# Designing a Minibinder Against Maleamate Amidohydrolase, One Mutant at a Time

The patch of target covered here is a patchwork: a loop with prolines and an arginine, a second loop with a prominent leucine, and a helix offering a methionine, a serine and a lysine. So the surface is largely greasy, with positive charge scattered around it. The target is maleamate amidohydrolase, a bacterial enzyme that converts maleamate to maleate and ammonia. The binder is a 93-residue helical minibinder.

Target sequence: MTHISQHPDFAFFQERGFAVRLGFGKRPAVMVIDLTKGFTDPARPLGADLAPQIGTANALLDAAAARNVPVIFTCVRYDDPLMRDAGLWAIKQKGSMSLAASGDGHEIDGRLHRREHDAVLYKKYASCFFGTDLASRLQNLGVDTLILTGTSTSGCVRATAVDACQMGFRPMIVAEGVGDRSAAAHTQSLFDLETKYADVVSLDETLAYLRGLPAGDAA

Starting binder sequence: SKEKNEVQFAEFKQAAKTLEEVQEYTDLDDEEKEYARNLYGEYFVLLMRLDKENSPDGDGKFSDEQLKLFDRVIDKIDFDDDILDRLLDVIDN

Predicted structure:
């Protein structure tokens, strides 16, 4: 579906020195960004049918578990019934109400292979780094590579990848594992990410990388 | 579709319950309670329009059960005129 090299401006960016691949590092973490009921159920105001992306995330989750690679799920959840913790986003996106703590829109989609001990990070805004402990958590784990799945490609995924790059984490966007409500926004965001901030990688190459890591301590 | 309507109706019910609770909070002033009514009112307009788009027969009609709940919420909550007009427009249109 997504063909970054077929973007009409890709050759121009390459010729100007953009899109140089970062490559995977030595110590990854896998992120599953906002694959919660409010975003994965197309019947919901913010929803889209993300079944393919869930399938990709599960393949990565299974591979990560086999190597004891850290996994972090993220959820957007608003705890204030006046939505004061959403700020301007409550105005800009009326569907934000579907992520209120009183409902289930913030709950991780049950189709995901989440283990009881997998970390869950609650956030209020687009970037998983903004106003959270993500950066310190990744530094304490010695992580240098952030494998990104989830939604939306143009929103939380994009913002997180930009912040990761700026903080010195190698962002690896799994193309089959990210999704959006708009095919156009999805495609352009992957182009922008590949050219300036991140590596857009396939599921197959990501699985090969994970399976090639030293086996983690099973105890 | 019928499954989509059921999900959106559940969303409306939960939001309506929360708004009713907020209106009874003793530590919120009138302006904060009005802000909540406007915030939730906008959300109700969104949810009702989505329900209408996803009506089981494609006819844009609400079920008797939906109308009863909508009427009850509109009667209980003192929405400002703009939001009330928009809610009633979705029901009537």

The structures are computer models, and the direction of every binding change is likewise a computed prediction that no experiment has confirmed.

In the starting model, two binder helices do the work. On helix 1, K4 and V7 lie against target A43, Q8 hydrogen-bonds to the backbone of A43, E11 forms a salt bridge with R44, and V22 rests on P81. On helix 2, E32 pairs with target R84, while L39, Y40 and Y43 meet M97. E42 and L46 lie along K94, and L47 and L50 cover P45. Between the helices, L28 touches L82.

Each mutant below is built on the best design so far, which we call the template. A mutant predicted to bind better becomes the new template; otherwise the template stays.

1. Comment on whether E32I/Y35F favours or disfavours binding to the target. It is predicted to disfavour binding, so the starting design remains the template. Both positions are on helix 2. In the template, E32 packs against target L82 and forms a salt bridge with R84, while Y35 only grazes L82. The mutant has no reliable modelled pose, so its new contacts can't be read. A likely factor is that isoleucine has no charge to offer R84, though Y35F changes at the same time.

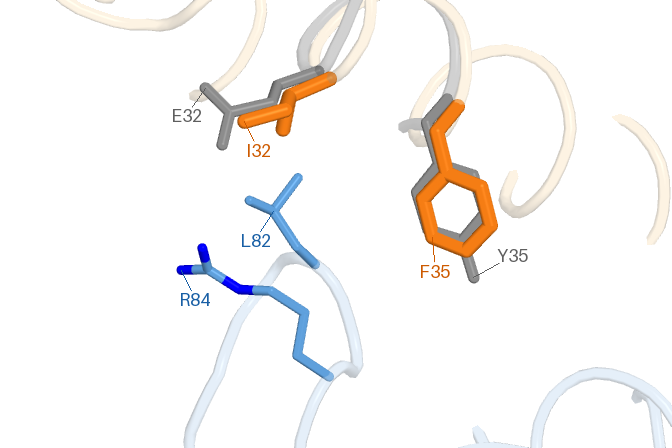
Close-up of E32I/Y35F near target residues L82 and R84, with the old side chains in gray, the new ones in orange and the target in blue. Only one of the repeated predictions is pictured each time, with dashes for its possible hydrogen bonds; the description keeps to bonds found in a majority of the models.

2. We are deciding which designs to keep: should the V22R/E42S variant bind the target worse than the template? Yes, worse, according to the prediction, and the template is unchanged. V22, on helix 1, sits against target P81, and E42, on helix 2, lies along K94. The model doesn't place this mutant with confidence. Arginine puts a long, charged chain where a small greasy one met a proline, and serine gives up the negative charge near K94. Either could contribute, and the pair can't be separated.

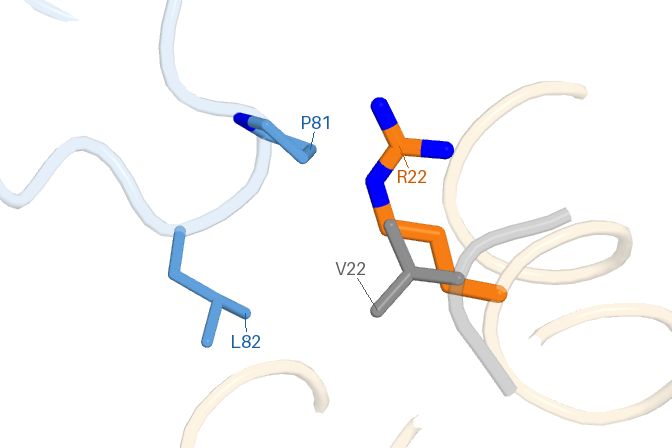
Close-up of V22R near target residues P81 and L82.

3. Could you check whether K4M/E11M gives the target a stronger partner than the template? Yes, a stronger partner is predicted, and this mutant becomes the new template. Both mutations are on helix 1. M4 keeps the contact with target A43 that K4 had. E11 had a salt bridge with R44 but also sat near D104, another negative charge; M11 instead packs against R44, P45 and S98. The gain plausibly comes from swapping a mixed electrostatic setting for broader nonpolar contact, even though Y43 loses its hydrogen bond to the backbone of S98.

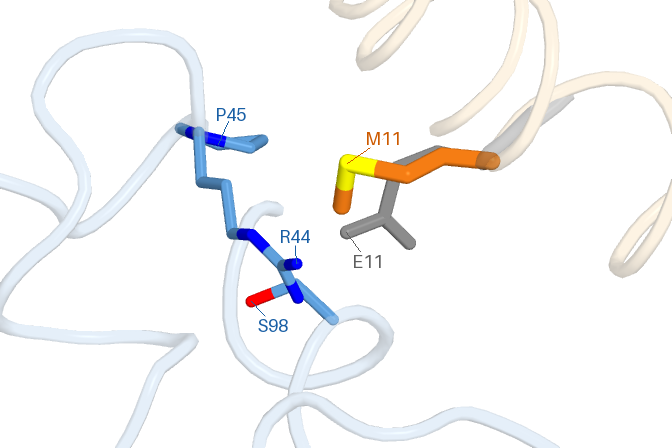
Close-up of E11M near target residues R44, P45 and S98.

4. How would you characterise the impact of Y35K/Y43L on the bound state? It is predicted to be strongly destabilised, so the template with M4 and M11 stays. Both tyrosines are on helix 2. Y35 has only a marginal contact with target L82, but Y43 packs on M97 and S98. No trustworthy pose emerges for the mutant. Leucine is greasy but lacks tyrosine's aromatic ring, which may leave M97 less well covered; the added lysine charge near L82 may matter too.

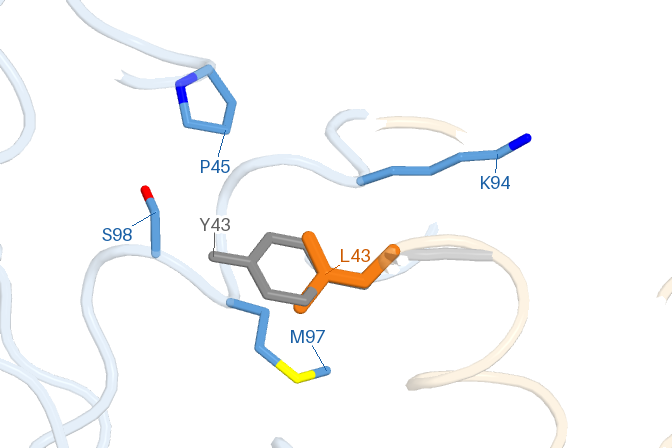
Close-up of Y43L near target residues P45, K94, M97 and S98, with the variant laid onto the earlier design's pose.

5. State whether Y35R/L39F/L46Q is favourable or unfavourable for binding. Unfavourable, by prediction, and the template holds. All three mutations are on helix 2. R35 finds no lasting contact with the target. F39 touches I91 and M97 but gives up L82 and M83, which L39 had covered. Q46 keeps P45 and loses K94. The shared theme is lost contact, most visibly around L82, though the model doesn't tell us which mutation costs the most.

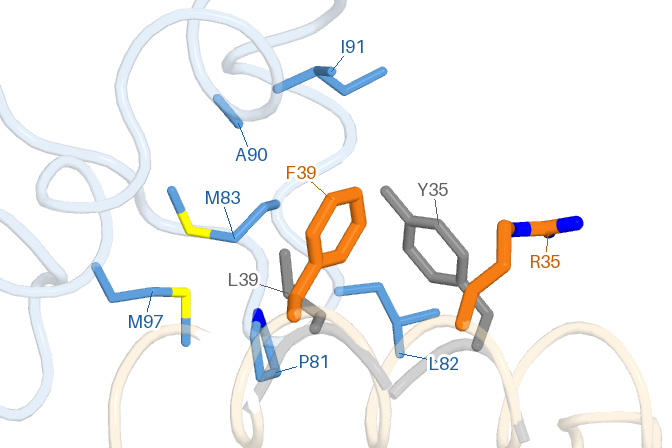
Close-up of Y35R/L39F near target residues P81, L82, M83, A90, I91 and M97.

6. Is binding to the target preserved in the M11E/R37F variant? No, it is predicted to be reduced, and the template is kept. On helix 1, E11 regains the salt bridge with target R44 but sits near the like-charged D104 and no longer packs on P45 or S98. On helix 2, position 37 has no steady target contact before or after. T18 gains a hydrogen bond to S102, evidently not enough to compensate. The lost nonpolar contact at position 11 is the likeliest reason.

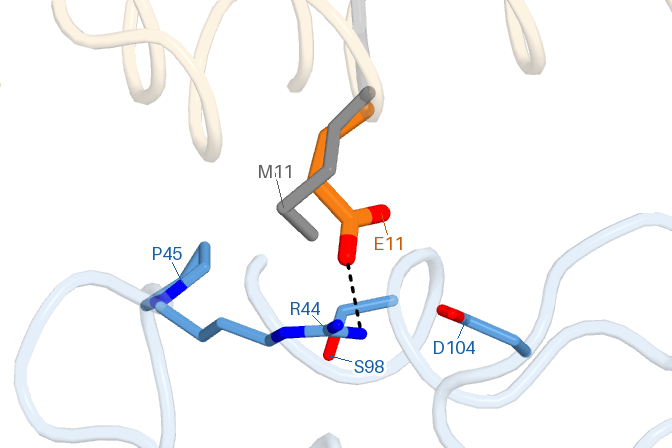
Close-up of M11E near target residues R44, P45, S98 and D104.

7. Does V7F/E42D favour or disfavour binding to the target? The prediction is that it disfavours binding, so the template carries on. On helix 1, V7 packs against target A43 and R44, whereas the larger F7 only brushes D41 and R44. On helix 2, D42 still lies against K94 and even adds a salt bridge to it. That new charge pairing doesn't rescue the mutant. Phenylalanine may simply be too big for the place valine fills beside A43.

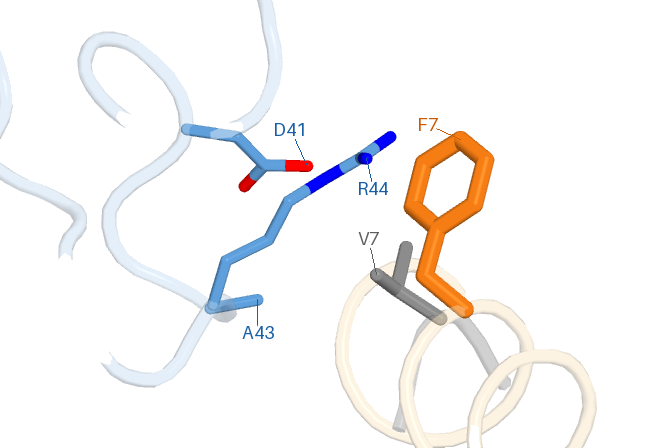
Close-up of V7F near target residues D41, A43 and R44.

8. May I ask whether the Q8I/E32D/E42H variant should bind the target worse than the template? Yes, worse is expected, and the template stays put. On helix 1, Q8 hydrogen-bonds to the backbone of target A43; I8 can't do that with its side chain and makes only slight contact there. On helix 2, D32 touches L82 but loses the salt bridge with R84, perhaps because aspartate is shorter than glutamate. H42 still packs on K94. Two polar links disappear together, so the blame can't be divided.

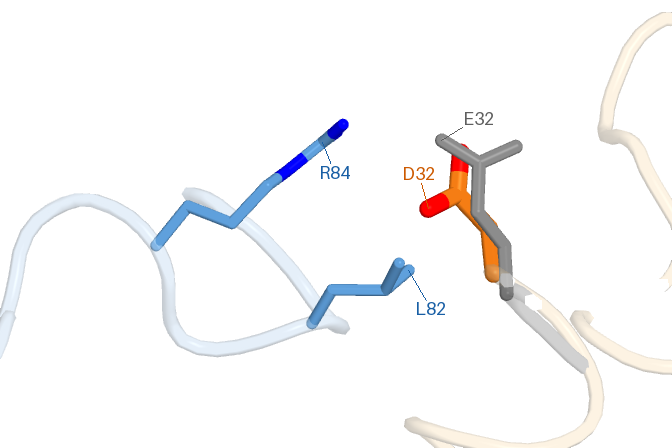
Close-up of E32D near target residues L82 and R84.

9. If you have time, could you check whether Y43W/L46F makes the binder a stronger partner than the template? No, a weaker one is predicted, and the template remains. Both positions are on helix 2. W43 reaches more of the target than Y43 did, adding P45, K94 and G95 to M97 and S98, and F46 keeps P45 and K94. Y35 also gains L82. Yet L28, E42 and L47 lose their contacts with L82, K94 and P45 respectively. Perhaps the bulkier rings crowd their neighbours, so that local gains come at the expense of the wider interface.

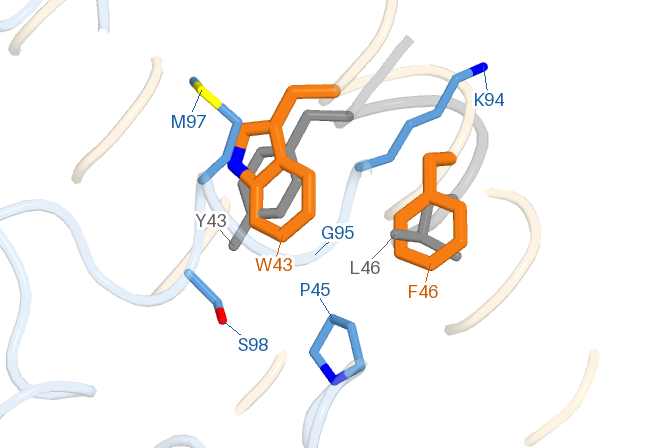
Close-up of Y43W/L46F near target residues P45, K94, G95, M97 and S98.

10. What does E32R/Y43F/L50A do to the bound state? The prediction is severe destabilisation, leaving the template as it was. All three are on helix 2, and the mutant's pose is too uncertain to interpret. In the template, E32 forms a salt bridge with target R84, Y43 packs on M97 and S98, and L50 covers P45. Arginine at 32 would set positive against positive, and alanine at 50 offers much less surface to the proline. Those are plausible costs, but the three mutations can't be ranked.

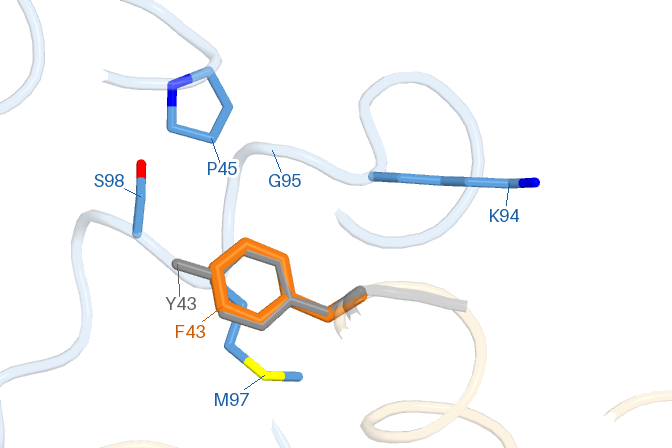
Close-up of Y43F near target residues P45, K94, G95, M97 and S98.

11. State whether V22I/Y40Q is favourable or unfavourable for binding. It is predicted to be very unfavourable, and the template is retained. V22, on helix 1, packs on target P81 and L82. Y40, on helix 2, hydrogen-bonds to the backbone of P81 and packs on M97. The modelled complex is not dependable here. Glutamine is polar but has no aromatic ring to set against M97, a reasonable suspect, while isoleucine is a modest change from valine.

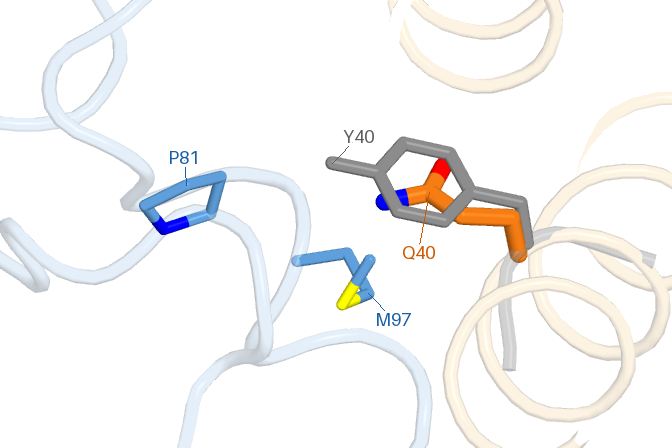
Close-up of Y40Q near target residues P81 and M97.

12. Is binding preserved in the M11E/V22I variant? No, the prediction is a reduction, and the template survives. Both mutations are on helix 1. I22 keeps the same contacts with target P81 and L82 that V22 had. E11 packs on R44 and forms a salt bridge with it, but loses P45 and S98 and again sits near D104. With position 22 looking unchanged, the contacts point to glutamate at 11 as the likelier problem.

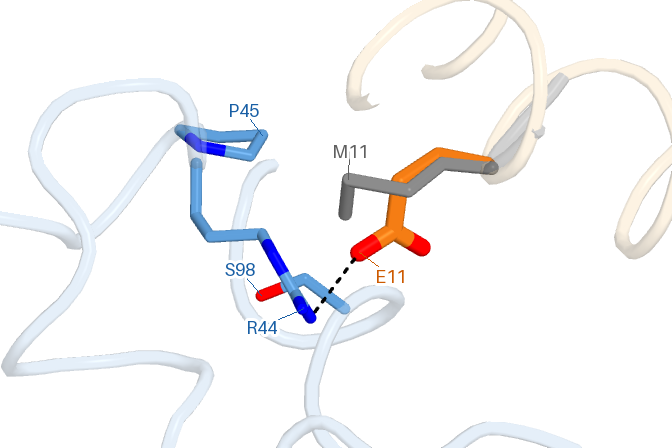
Close-up of M11E near target residues R44, P45 and S98.

13. Comment on whether L28Y/L50M/D71Y favours or disfavours binding to the target. It is predicted to favour binding, and the mutant becomes the new template. Y28, in the loop between the helices, still packs on target L82. M50, on helix 2, keeps P45 and adds R44. Y71, on helix 3, has no steady contact with the target, just like D71. Elsewhere E32 gains L82, while V22 loses P81. Methionine's long, flexible chain may explain the extra reach at 50, but the improvement belongs to the set.

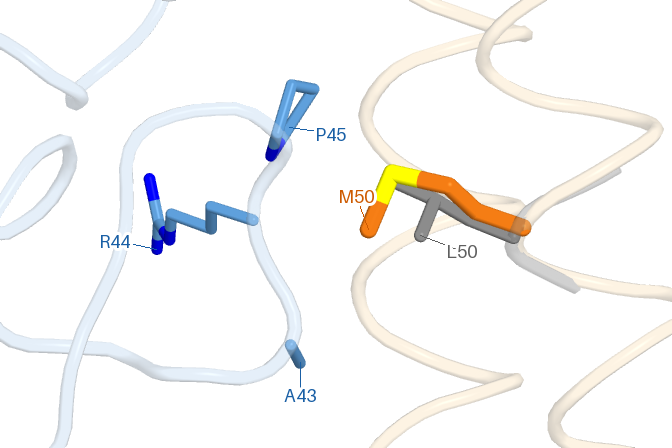
Close-up of L50M near target residues A43, R44 and P45.

14. Should the Y25N/D51M variant bind the target worse than the template? No, it should bind better, according to the prediction, and it becomes the template. Y25 is in the loop between helices 1 and 2, and D51 is on helix 2. Neither position has steady target contact before or after mutation. The one recorded gain is A36 packing on L82. The contacts don't really explain this result; an indirect effect on the binder's own fold is possible but not shown.

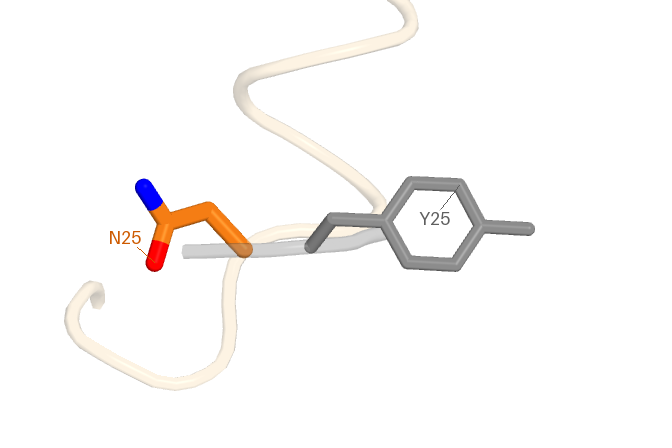
Close-up of Y25N, which has no target residue close enough to be drawn.

15. Does M11K/E32D give the target a stronger partner than the template? No, a weaker one is predicted, so the template is unchanged. On helix 1, K11 forms a salt bridge with target D104 but sits close to the like-charged R44, and the packing on R44, P45 and S98 is gone. On helix 2, D32 keeps L82 and loses the salt bridge with R84. Q14 also loses S102, and M50 loses R44. Lost nonpolar contact at 11 and lost charge pairing at 32 both fit the decline.

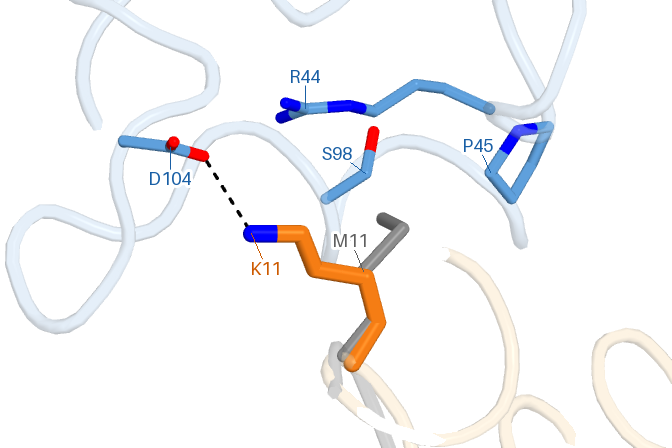
Close-up of M11K near target residues R44, P45, S98 and D104.

16. How would you characterise the impact of D29S/N38Q/I83M on the bound state? It is predicted to be essentially unaltered, and the template stays. Position 29 is in the loop before helix 2, 38 is on helix 2 and 83 is on helix 4. None has steady contact with the target, either before or after mutation. That fits the neutral prediction.

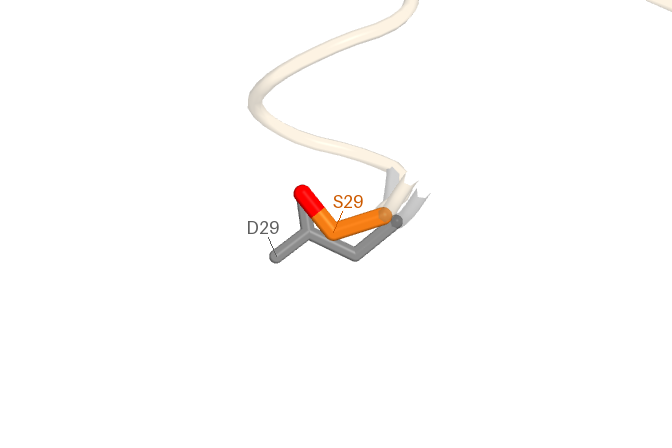
Close-up of D29S, which has no target residue close enough to be drawn.

The best design overall is therefore the one that emerged from mutant 14, carrying K4M/E11M/Y25N/L28Y/L50M/D51M/D71Y. It is predicted to bind far better than the starting design, and its modelled interface is confident.

Final binder sequence: SKEMNEVQFAMFKQAAKTLEEVQENTDYDDEEKEYARNLYGEYFVLLMRMMKENSPDGDGKFSDEQLKLFYRVIDKIDFDDDILDRLLDVIDN

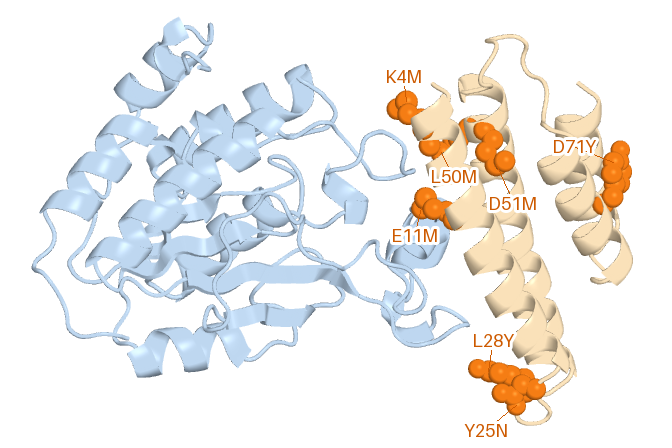
The whole final complex, with the target in pale blue, the binder in pale orange and the side chains that differ from the start shown as orange spheres.

What does this target want from a binder? The predictions favor a largely nonpolar interface with a few well-placed polar links.

Around target R44, P45 and S98, they favor methionine at binder position 11. Glutamate and lysine there each make a salt bridge, yet every mutant carrying one is predicted to be weaker. Each also carried another mutation, but the pattern is consistent. Nearby, methionine at 50 suits P45 and R44, valine at 7 suits A43, and glutamine at 8 supplies a hydrogen bond to the A43 backbone.

Around L82, a greasy cluster of V22, Y28, Y35, A36 and L39 does the covering. Beside it, E32 has the right charge and apparently the right length for R84; isoleucine, arginine and aspartate all appear in weaker mutants.

Along the target helix, aromatic Y40 and Y43 serve M97, with Y40 also hydrogen-bonding to the P81 backbone. Leucine, phenylalanine and tryptophan at 43 all feature in weaker mutants, so tyrosine is the safest choice. L46 and L47 cover P45, and E42 lies along K94.

What to avoid, then, is trading nonpolar contact for a lone salt bridge, placing positive charge near R44 or R84, and assuming that a bigger ring means a better fit. Most of these lessons rest on mutations made together, so they are leanings rather than rules. Positions away from the interface can be neutral or, as with Y25N/D51M, accompany a predicted gain that the contacts leave unexplained.